# Fitting a minibinder to an Rrf2 family regulator

An aromatic ring marks one end of this site: a phenylalanine in the target's last helix, with several side chains of the starting binder gathered around it. The target is an Rrf2 family transcriptional regulator from Eubacteriaceae, and the binder has 66 residues in three helices. All structures and binding outcomes here are computed, not measured.

Target sequence: MRLSTKGRYGVMAMLQLAMHYDQGTTSLKDIARQMDYSDAYLEQLFALLKKERLITSHRGPKGGYRLSKEPHGITVGEIIRALEGPIEFSTCVGGSESVPCDRSPHCVTKDLWEQINDSINSVIDHVTLGDLMDKNKNFKQQGKRS

Starting binder: SDDDEERIERKLEELEERLDRDDIDDEEFVKELVKIALDAIILDKADIFEDAFAELFAKLVKRRAA

Computed backbone of the complex, before any changes:
């Protein structure tokens, strides 16, 4: 399994917005600079996230982006699916648009892929952006003390 | 950082040991892997996780085939 660049970068960008949620909006240029992303790439991620109503955009000289709701109200699964679509490890197993596999009697790994997909979804659908924010704070505190 | 890399590696090693001892079933093993992947993402150590994942996944597949 390989995490896509889009999913990783999207989760990290959303984490930046979560850390500033109570402080208003954050400009796209500021997020791009902090994460060393291109402006164009970040715009593509935010277009997808906005389409799924996970972030809102605000116009004007102090405009930018903000989470649409508090961080504990947004699951990691919602973020990943907004950026990647249904999570699928193979064409035989996946979300709502999976392709049927006609090799079931002789496909020993199909059951494993279904289990993996179900297990991934069960975790990311119950881990929130707020949970990641809390983990990130804990890691930084432990790193500074060591 | 090196401390963050060691943290991810230690979690992966502990999970592998549980699999080796049969202290964890396949479903729980995958759930713990996902939790470590999320940790690796926020620590910017996804490369460390991806390198180790192939070996751990291969081990899981072999156990299912046995």
């Amino acid at each position: 399994m390989r995490l896509s660049t889009k999913g990783r970068y999207g989760v990290m960008a959303m984490l930046q917005l979560a850390m500033h949620y109570d402080q208003g909006t954050t400009s796209l240029k500021d997020i791009a600079r902090q994460m060393d992303y291109s402006d164009a790439y970040l715009e593509q991620l935010f277009a997808l996230l906005k389409k799924e109503r996970l972030i809102t955009s605000h116009r004007g000289p102090k405009g930018g982006y903000r989470l649409s709701k508090e961080p504990h109200g947004i699951t990691v699964g919602e973020i990943i699916r907004a950026l990647e679509g249904p999570i699928e490890f193979s064409t035989c197993v996946g979300g709502s648009e999976s392709v049927p596999c006609d090799r079931s009697p002789h496909c020993v790994t199909k059951d494993l892929w279904e289990q993996i997909n179900d297990s991934i979804n069960s975790v990311i659908d119950h881990v929130t952006l707020g949970d990641l924010m809390d983990k990130n704070k804990n890691f930084k505190q432990q790193g500074k003390r060591s | 950082s090196d401390d963050d890399e060691e943290r991810i590696e230690r979690k992966l090693e502990e999970l592998e040991e549980r699999l080796d001892r049969d202290d964890i079933d396949d479903e729980e093993f995958v759930k713990e892997l996902v939790k470590i992947a999320l940790d690796a993402i926020i620590l910017d150590k996804a490369d460390i996780f991806e390198d180790a994942f192939a070996e751990l996944f291969a081990k899981l597949v072999k156990r299912r085939a046995a």

That phenylalanine is the target's F139. Binder helix 2 runs from target I116 toward it, while helix 3 meets target M1, R8 and L112. Each step makes replacements in the parent sequence, the best binder so far, and is compared with it.

## Helix 2 and its neighbors

What comes of K to Y at position 31, I to F at 42, F to H at 57 and R to M at 64?

Predicted affinity falls sharply, and the model cannot place the variant reliably. In the parent sequence, these positions touch target S119 and V123, K135 and F139, W113 and I116, and L112 and Q115, respectively. With so much altered, no single cause can be identified.

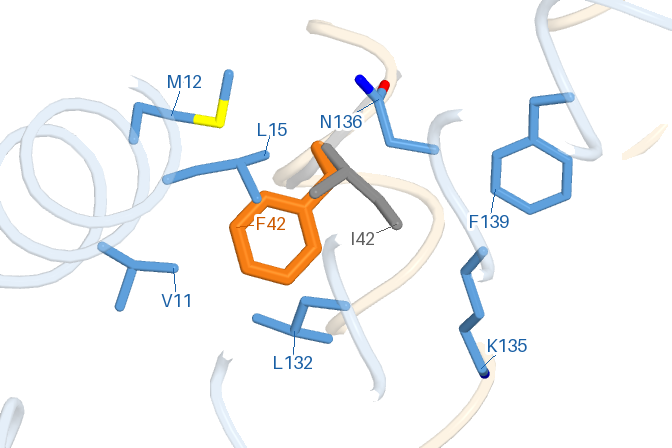
I to F at position 42, laid onto the earlier pose near target M12, L132 and F139, with the old side chain gray, the new one orange and target residues blue. In every panel, a dashed line is a polar contact in that particular model; some don't hold up in repeat predictions, and the text doesn't count them.

How does the binder fare with K to E at position 31 and E to Y at 50?

It underperforms in silico, again with an uncertain placement. Tyrosine cannot keep the salt bridge from binder E50 to target R8, and glutamate reverses the charge beside target S119 and V123. Either could contribute.

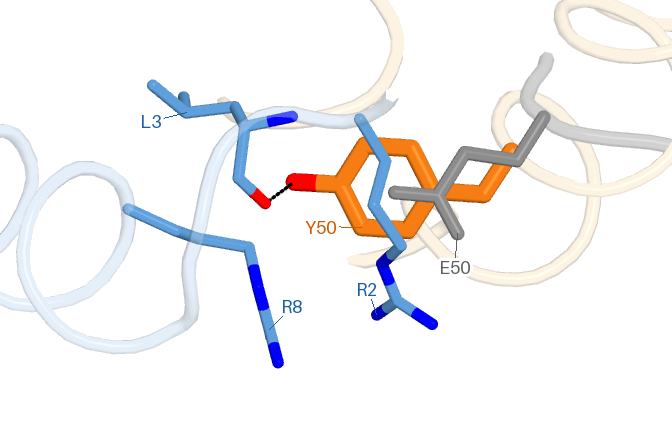
E to Y at position 50, near target R2, L3 and R8.

What about V to A at position 30, L to M at 38, D to S at 39 and I to T at 41?

The fall in predicted affinity is large, and no dependable complex emerges. Alanine and threonine offer less hydrophobic surface where the old residues met target I116, L3 and M12, and serine cannot form a salt bridge with target K135. Together they plausibly weaken the main binding face.

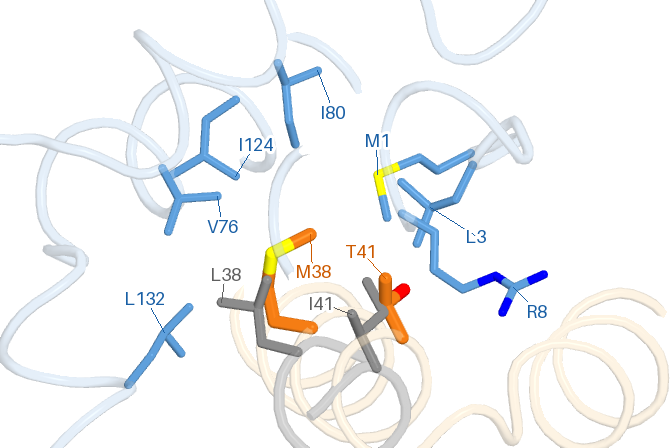
L to M at position 38 and I to T at 41, near target L3, R8 and I124.

What follows R to K at position 7, D to S at 26, K to E at 31 and L to F at 43?

This variant underperforms in silico and has no trustworthy docking arrangement. Binder R7 and L43 both rested against target F139, while D26 only grazed target Q115. Glutamate at 31 recurs in a setback, which makes it suspect without isolating it.

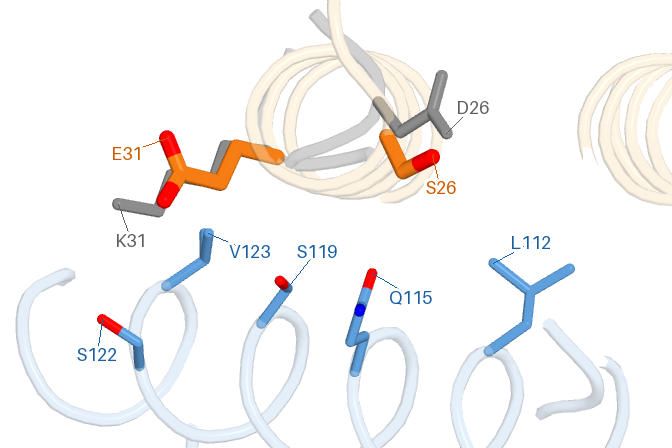
K to E at position 31 and D to S at 26, near target Q115, S119 and V123.

## The patch around F139

Does I to L at position 42 matter by itself?

Predicted affinity holds steady, so the parent sequence stays. Leucine keeps target K135 and F139 and adds L132, while binder V61 loses target L112. The patch appears to accept either aliphatic shape.

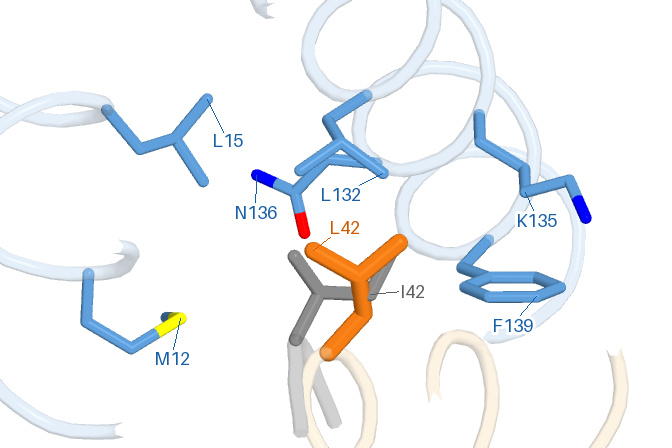
I to L at position 42, near target L132, K135 and F139.

And R to Y at position 7 with I to V at 42?

The pair outperforms in silico and becomes the parent sequence. Y7 gives up the hydrogen bond to target Q142 but lies against target F139 and R145. V42 touches target L132, N136 and F139. An aromatic partner and a compact neighbor may suit F139, though their contributions cannot be separated.

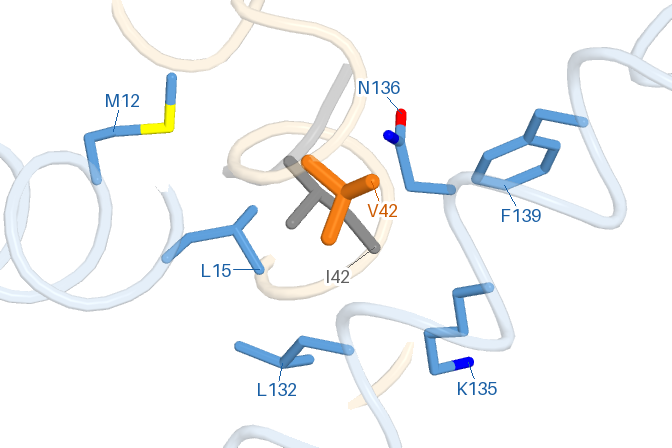
I to V at position 42, near target L132, N136 and F139.

## From the target's N-terminus to L112

What happens with E to R at position 27, K to H at 35, A to Q at 37 and F to M at 57?

Predicted affinity rises, and all four are carried forward. Q37 reaches target M1, which alanine did not steadily touch, and hydrogen-bonds to its backbone. H35 settles against target V123, and flexible M57 adds target F89 while keeping I116. R27, like the glutamate, only brushes the target. Broader coverage is a plausible explanation.

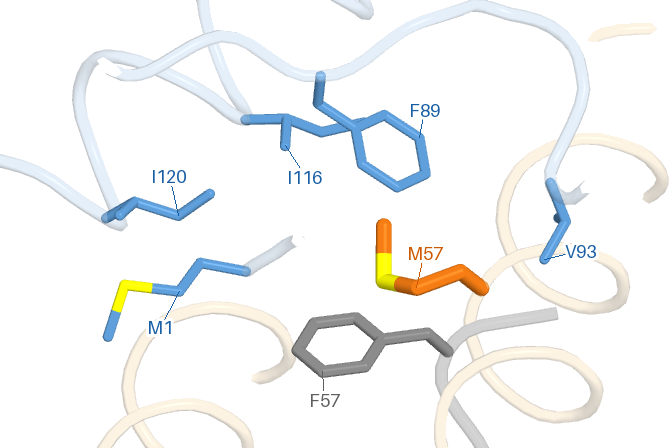
F to M at position 57, near target M1, F89 and I116.

Does V to I at position 61, in helix 3, make a difference?

Essentially none is predicted, and valine stays. Isoleucine keeps target L112 but loses W113, so the extra carbon seems to offer little.

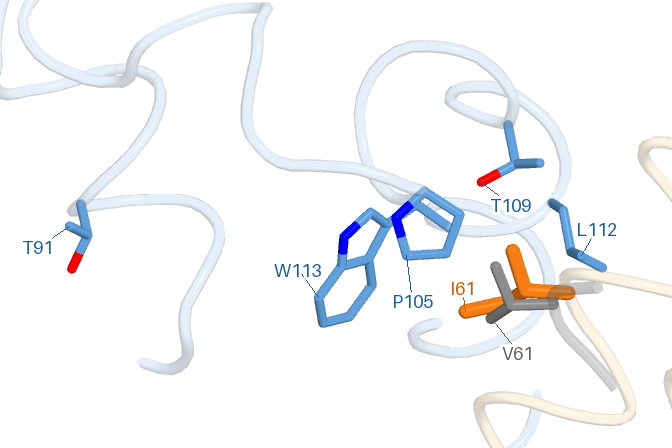
V to I at position 61, near target L112 and W113.

Where do D to Y at position 3, Q to M at 37, D to G at 44 and R to M at 64 lead?

The variant performs like the parent sequence in silico and is set aside. M37 exchanges target M1 and its hydrogen bond for target L3. M64 extends from target L112 to Q115 and I116, so gains may offset losses. Positions 3 and 44 have no lasting target contact before or after.

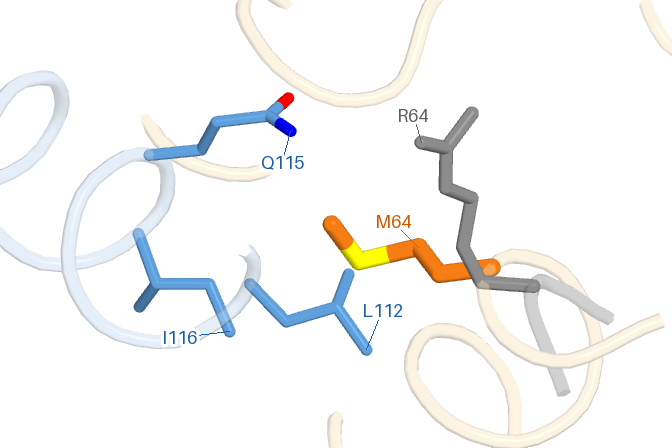
R to M at position 64, near target L112, Q115 and I116.

## The hydrophobic face

What is the effect of L to Y at position 38, I to W at 41, L to F at 43 and A to G at 58?

Predicted affinity drops steeply. Y38 spreads from target V127 to V123 and I124, and W41 reaches target L3, V76 and I80, among others. But the binder shifts, and its Y7 and D39 lose target F139. The large rings may force a poorer fit despite their new contacts, and glycine may destabilize helix 3.

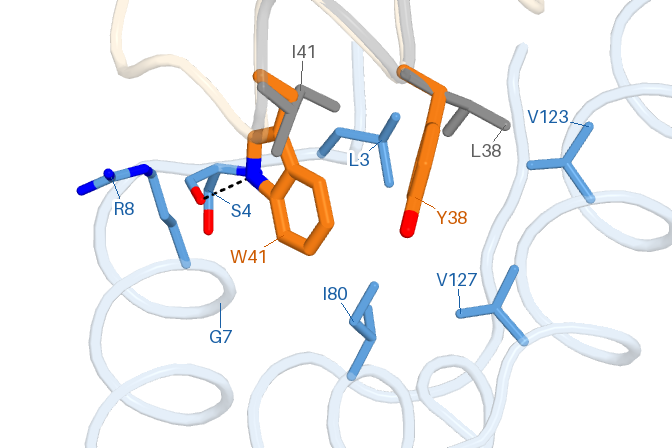
I to W at position 41 and L to Y at 38, with the old binder laid onto the new pose, near target L3, R8, I80 and V127.

How about V to F at position 30 with A to P at 54?

The pair underperforms badly in silico. F30 trades target S119 for L112, binder M57 loses target I116, and binder Q37 loses its hydrogen bond. Position 54 makes no steady target contact, but proline lacks a backbone NH and could distort helix 3. Crowding by the ring is also possible.

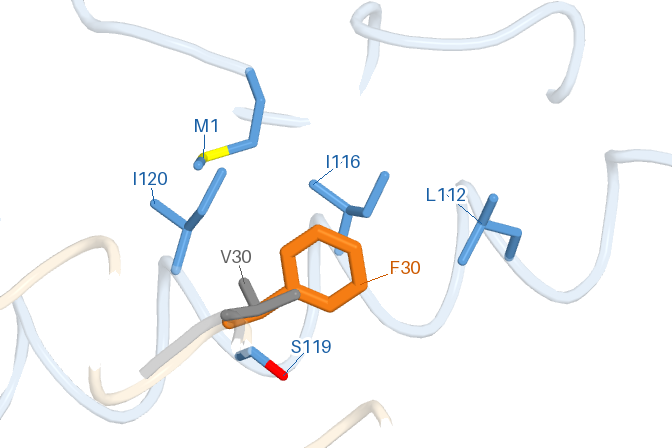
V to F at position 30, near target L112, I116 and S119.

## Around L112

What does D to V at position 26 do alone?

It raises predicted affinity and enters the parent sequence. Aspartate only skimmed target L112 and Q115, whereas valine sits against L112, a better chemical match. Neighboring binder R27 now meets target Q115 and forms a salt bridge with target D118, perhaps helped by removal of the adjacent negative charge.

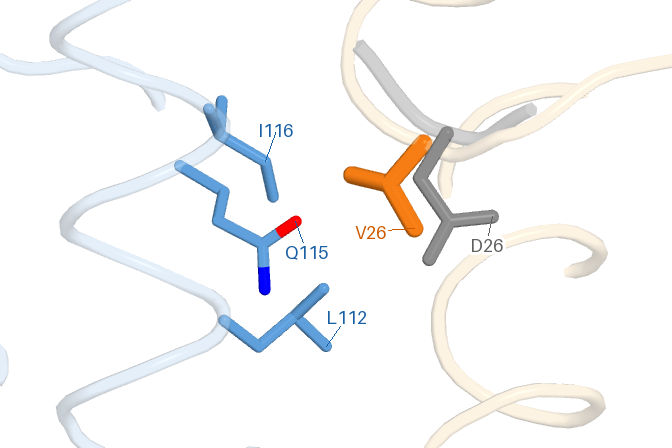
D to V at position 26, near target L112, Q115 and I116.

And V to K at position 61 with A to L at 65?

A large loss of affinity is predicted. Neither new residue holds on to the target, so position 61 loses target L112. Binder R27's salt bridge and Q37's hydrogen bond also disappear. Lysine probably suits this nonpolar spot less well than valine or isoleucine.

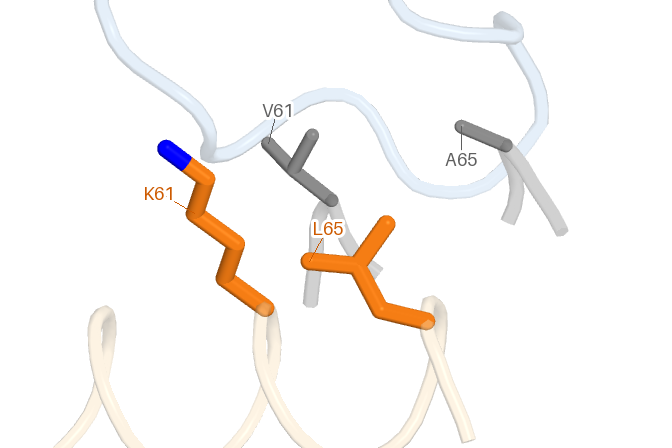
V to K at position 61 and A to L at 65, with the old binder laid onto the new pose and no target residue close enough to draw.

## The charged edges

What results from Y to V at position 7, R to N at 27, D to W at 39 and V to F at 42?

The set underperforms in silico. V7 still touches target F139, but the salt bridges to target D118 and K135 are gone, with N27 hydrogen-bonding to target S119 instead. F42 reaches target L15 and M133 and leaves F139. Added bulk apparently fails to repay these losses.

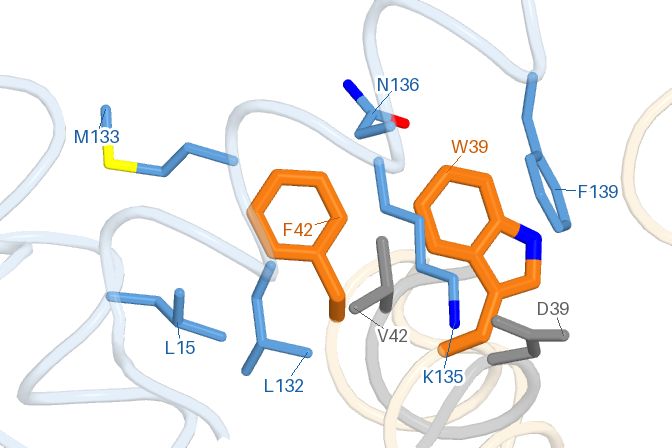
V to F at position 42 and D to W at 39, near target L15, K135 and F139.

Do A to Y at position 46 and K to R at 62 change anything?

Predicted affinity stays level, and neither is kept. Tyrosine leans on target R8, which alanine scarcely reached, without evident benefit. Position 62 remains off the interface.

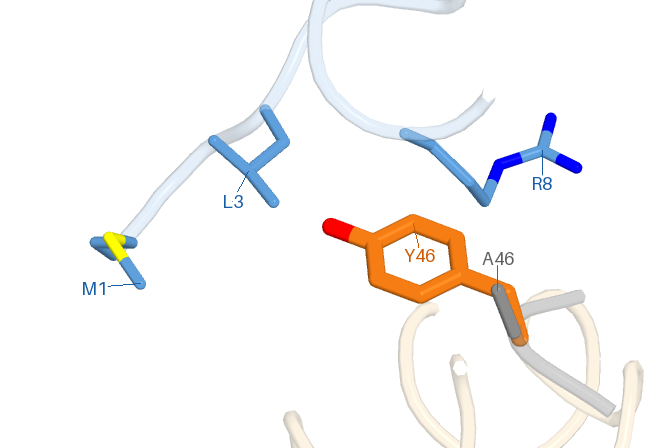
A to Y at position 46, near target M1, L3 and R8.

What about D to E at position 47 with A to L at 65?

The result is a tie in silico, leaving the parent sequence unchanged. E47 grazes target R8 and Y9, and L65 meets target T109 and L112, while binder Q37 loses its hydrogen bond. Leucine is tolerated here, which points toward K61 in the earlier pairing.

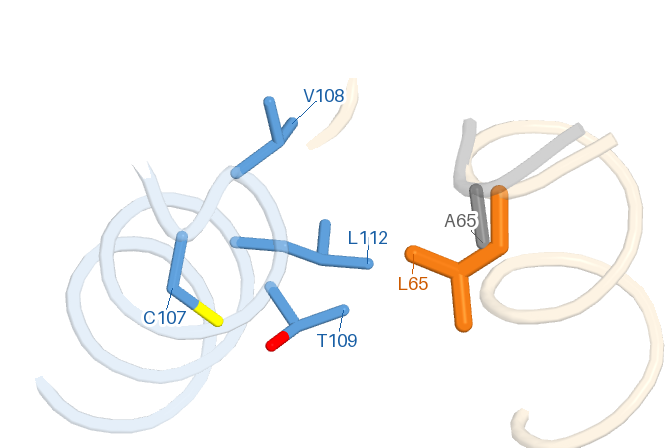
A to L at position 65, near target T109 and L112.

How do D to N at position 39, A to S at 46, M to G at 57 and A to N at 58 fare?

Predicted affinity barely moves, and the set is not adopted. N39 keeps target F139 and holds K135 through a hydrogen bond instead of a salt bridge. G57 gives up target F89 and I116, but binder V30 and L33 now reach target M1, possibly compensating. S46 and N58 make little or no target contact.

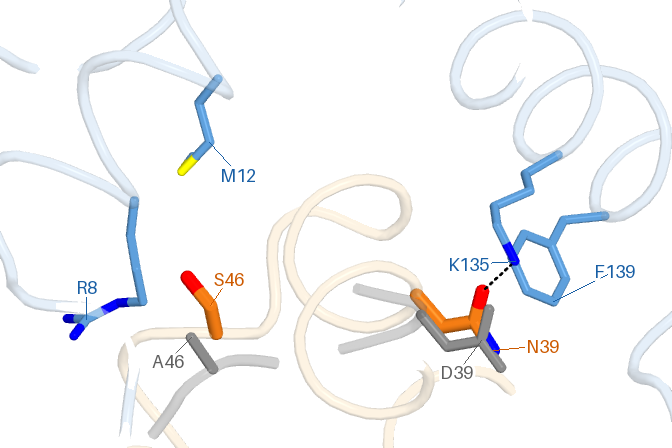
D to N at position 39 and A to S at 46, near target R8, K135 and F139.

## What the target wants

The best design overall carries Y7, V26, R27, H35, Q37, V42 and M57. It far outperforms the starting binder in silico, and its interface is predicted with confidence.

Final binder: SDDDEEYIERKLEELEERLDRDDIDVREFVKELVHIQLDAIVLDKADIFEDAFAELMAKLVKRRAA

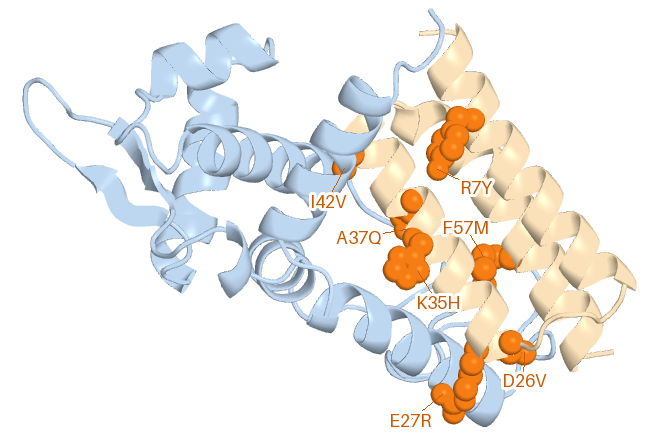
The final complex, with the target pale blue, the binder pale orange and side chains that differ from the start as orange spheres.

The predictions favor modest aliphatic side chains along helix 2. Binder V30, V34, L38 and I41 cover target I116, I120, V123, V127 and M12, while Y7, V42 and L43 surround target F139. Target L112 favors nonpolar partners: valine at 26, the only gain traced to a single replacement, and valine or isoleucine at 61.

At the edges, the favored design pairs binder R27 with target D118, D39 with target K135 and E50 with target R8, and Q37 hydrogen-bonds to the target's M1 backbone. Positions 37, 39 and 57 appear to allow alternatives.

On the evidence of combined replacements, the predictions disfavor large rings at 30, 38, 41 and 42, shrinking 30 and 41 together, glutamate at 31, lysine at 61 and proline within helix 3. They favor a close fit with complementary charges over added bulk.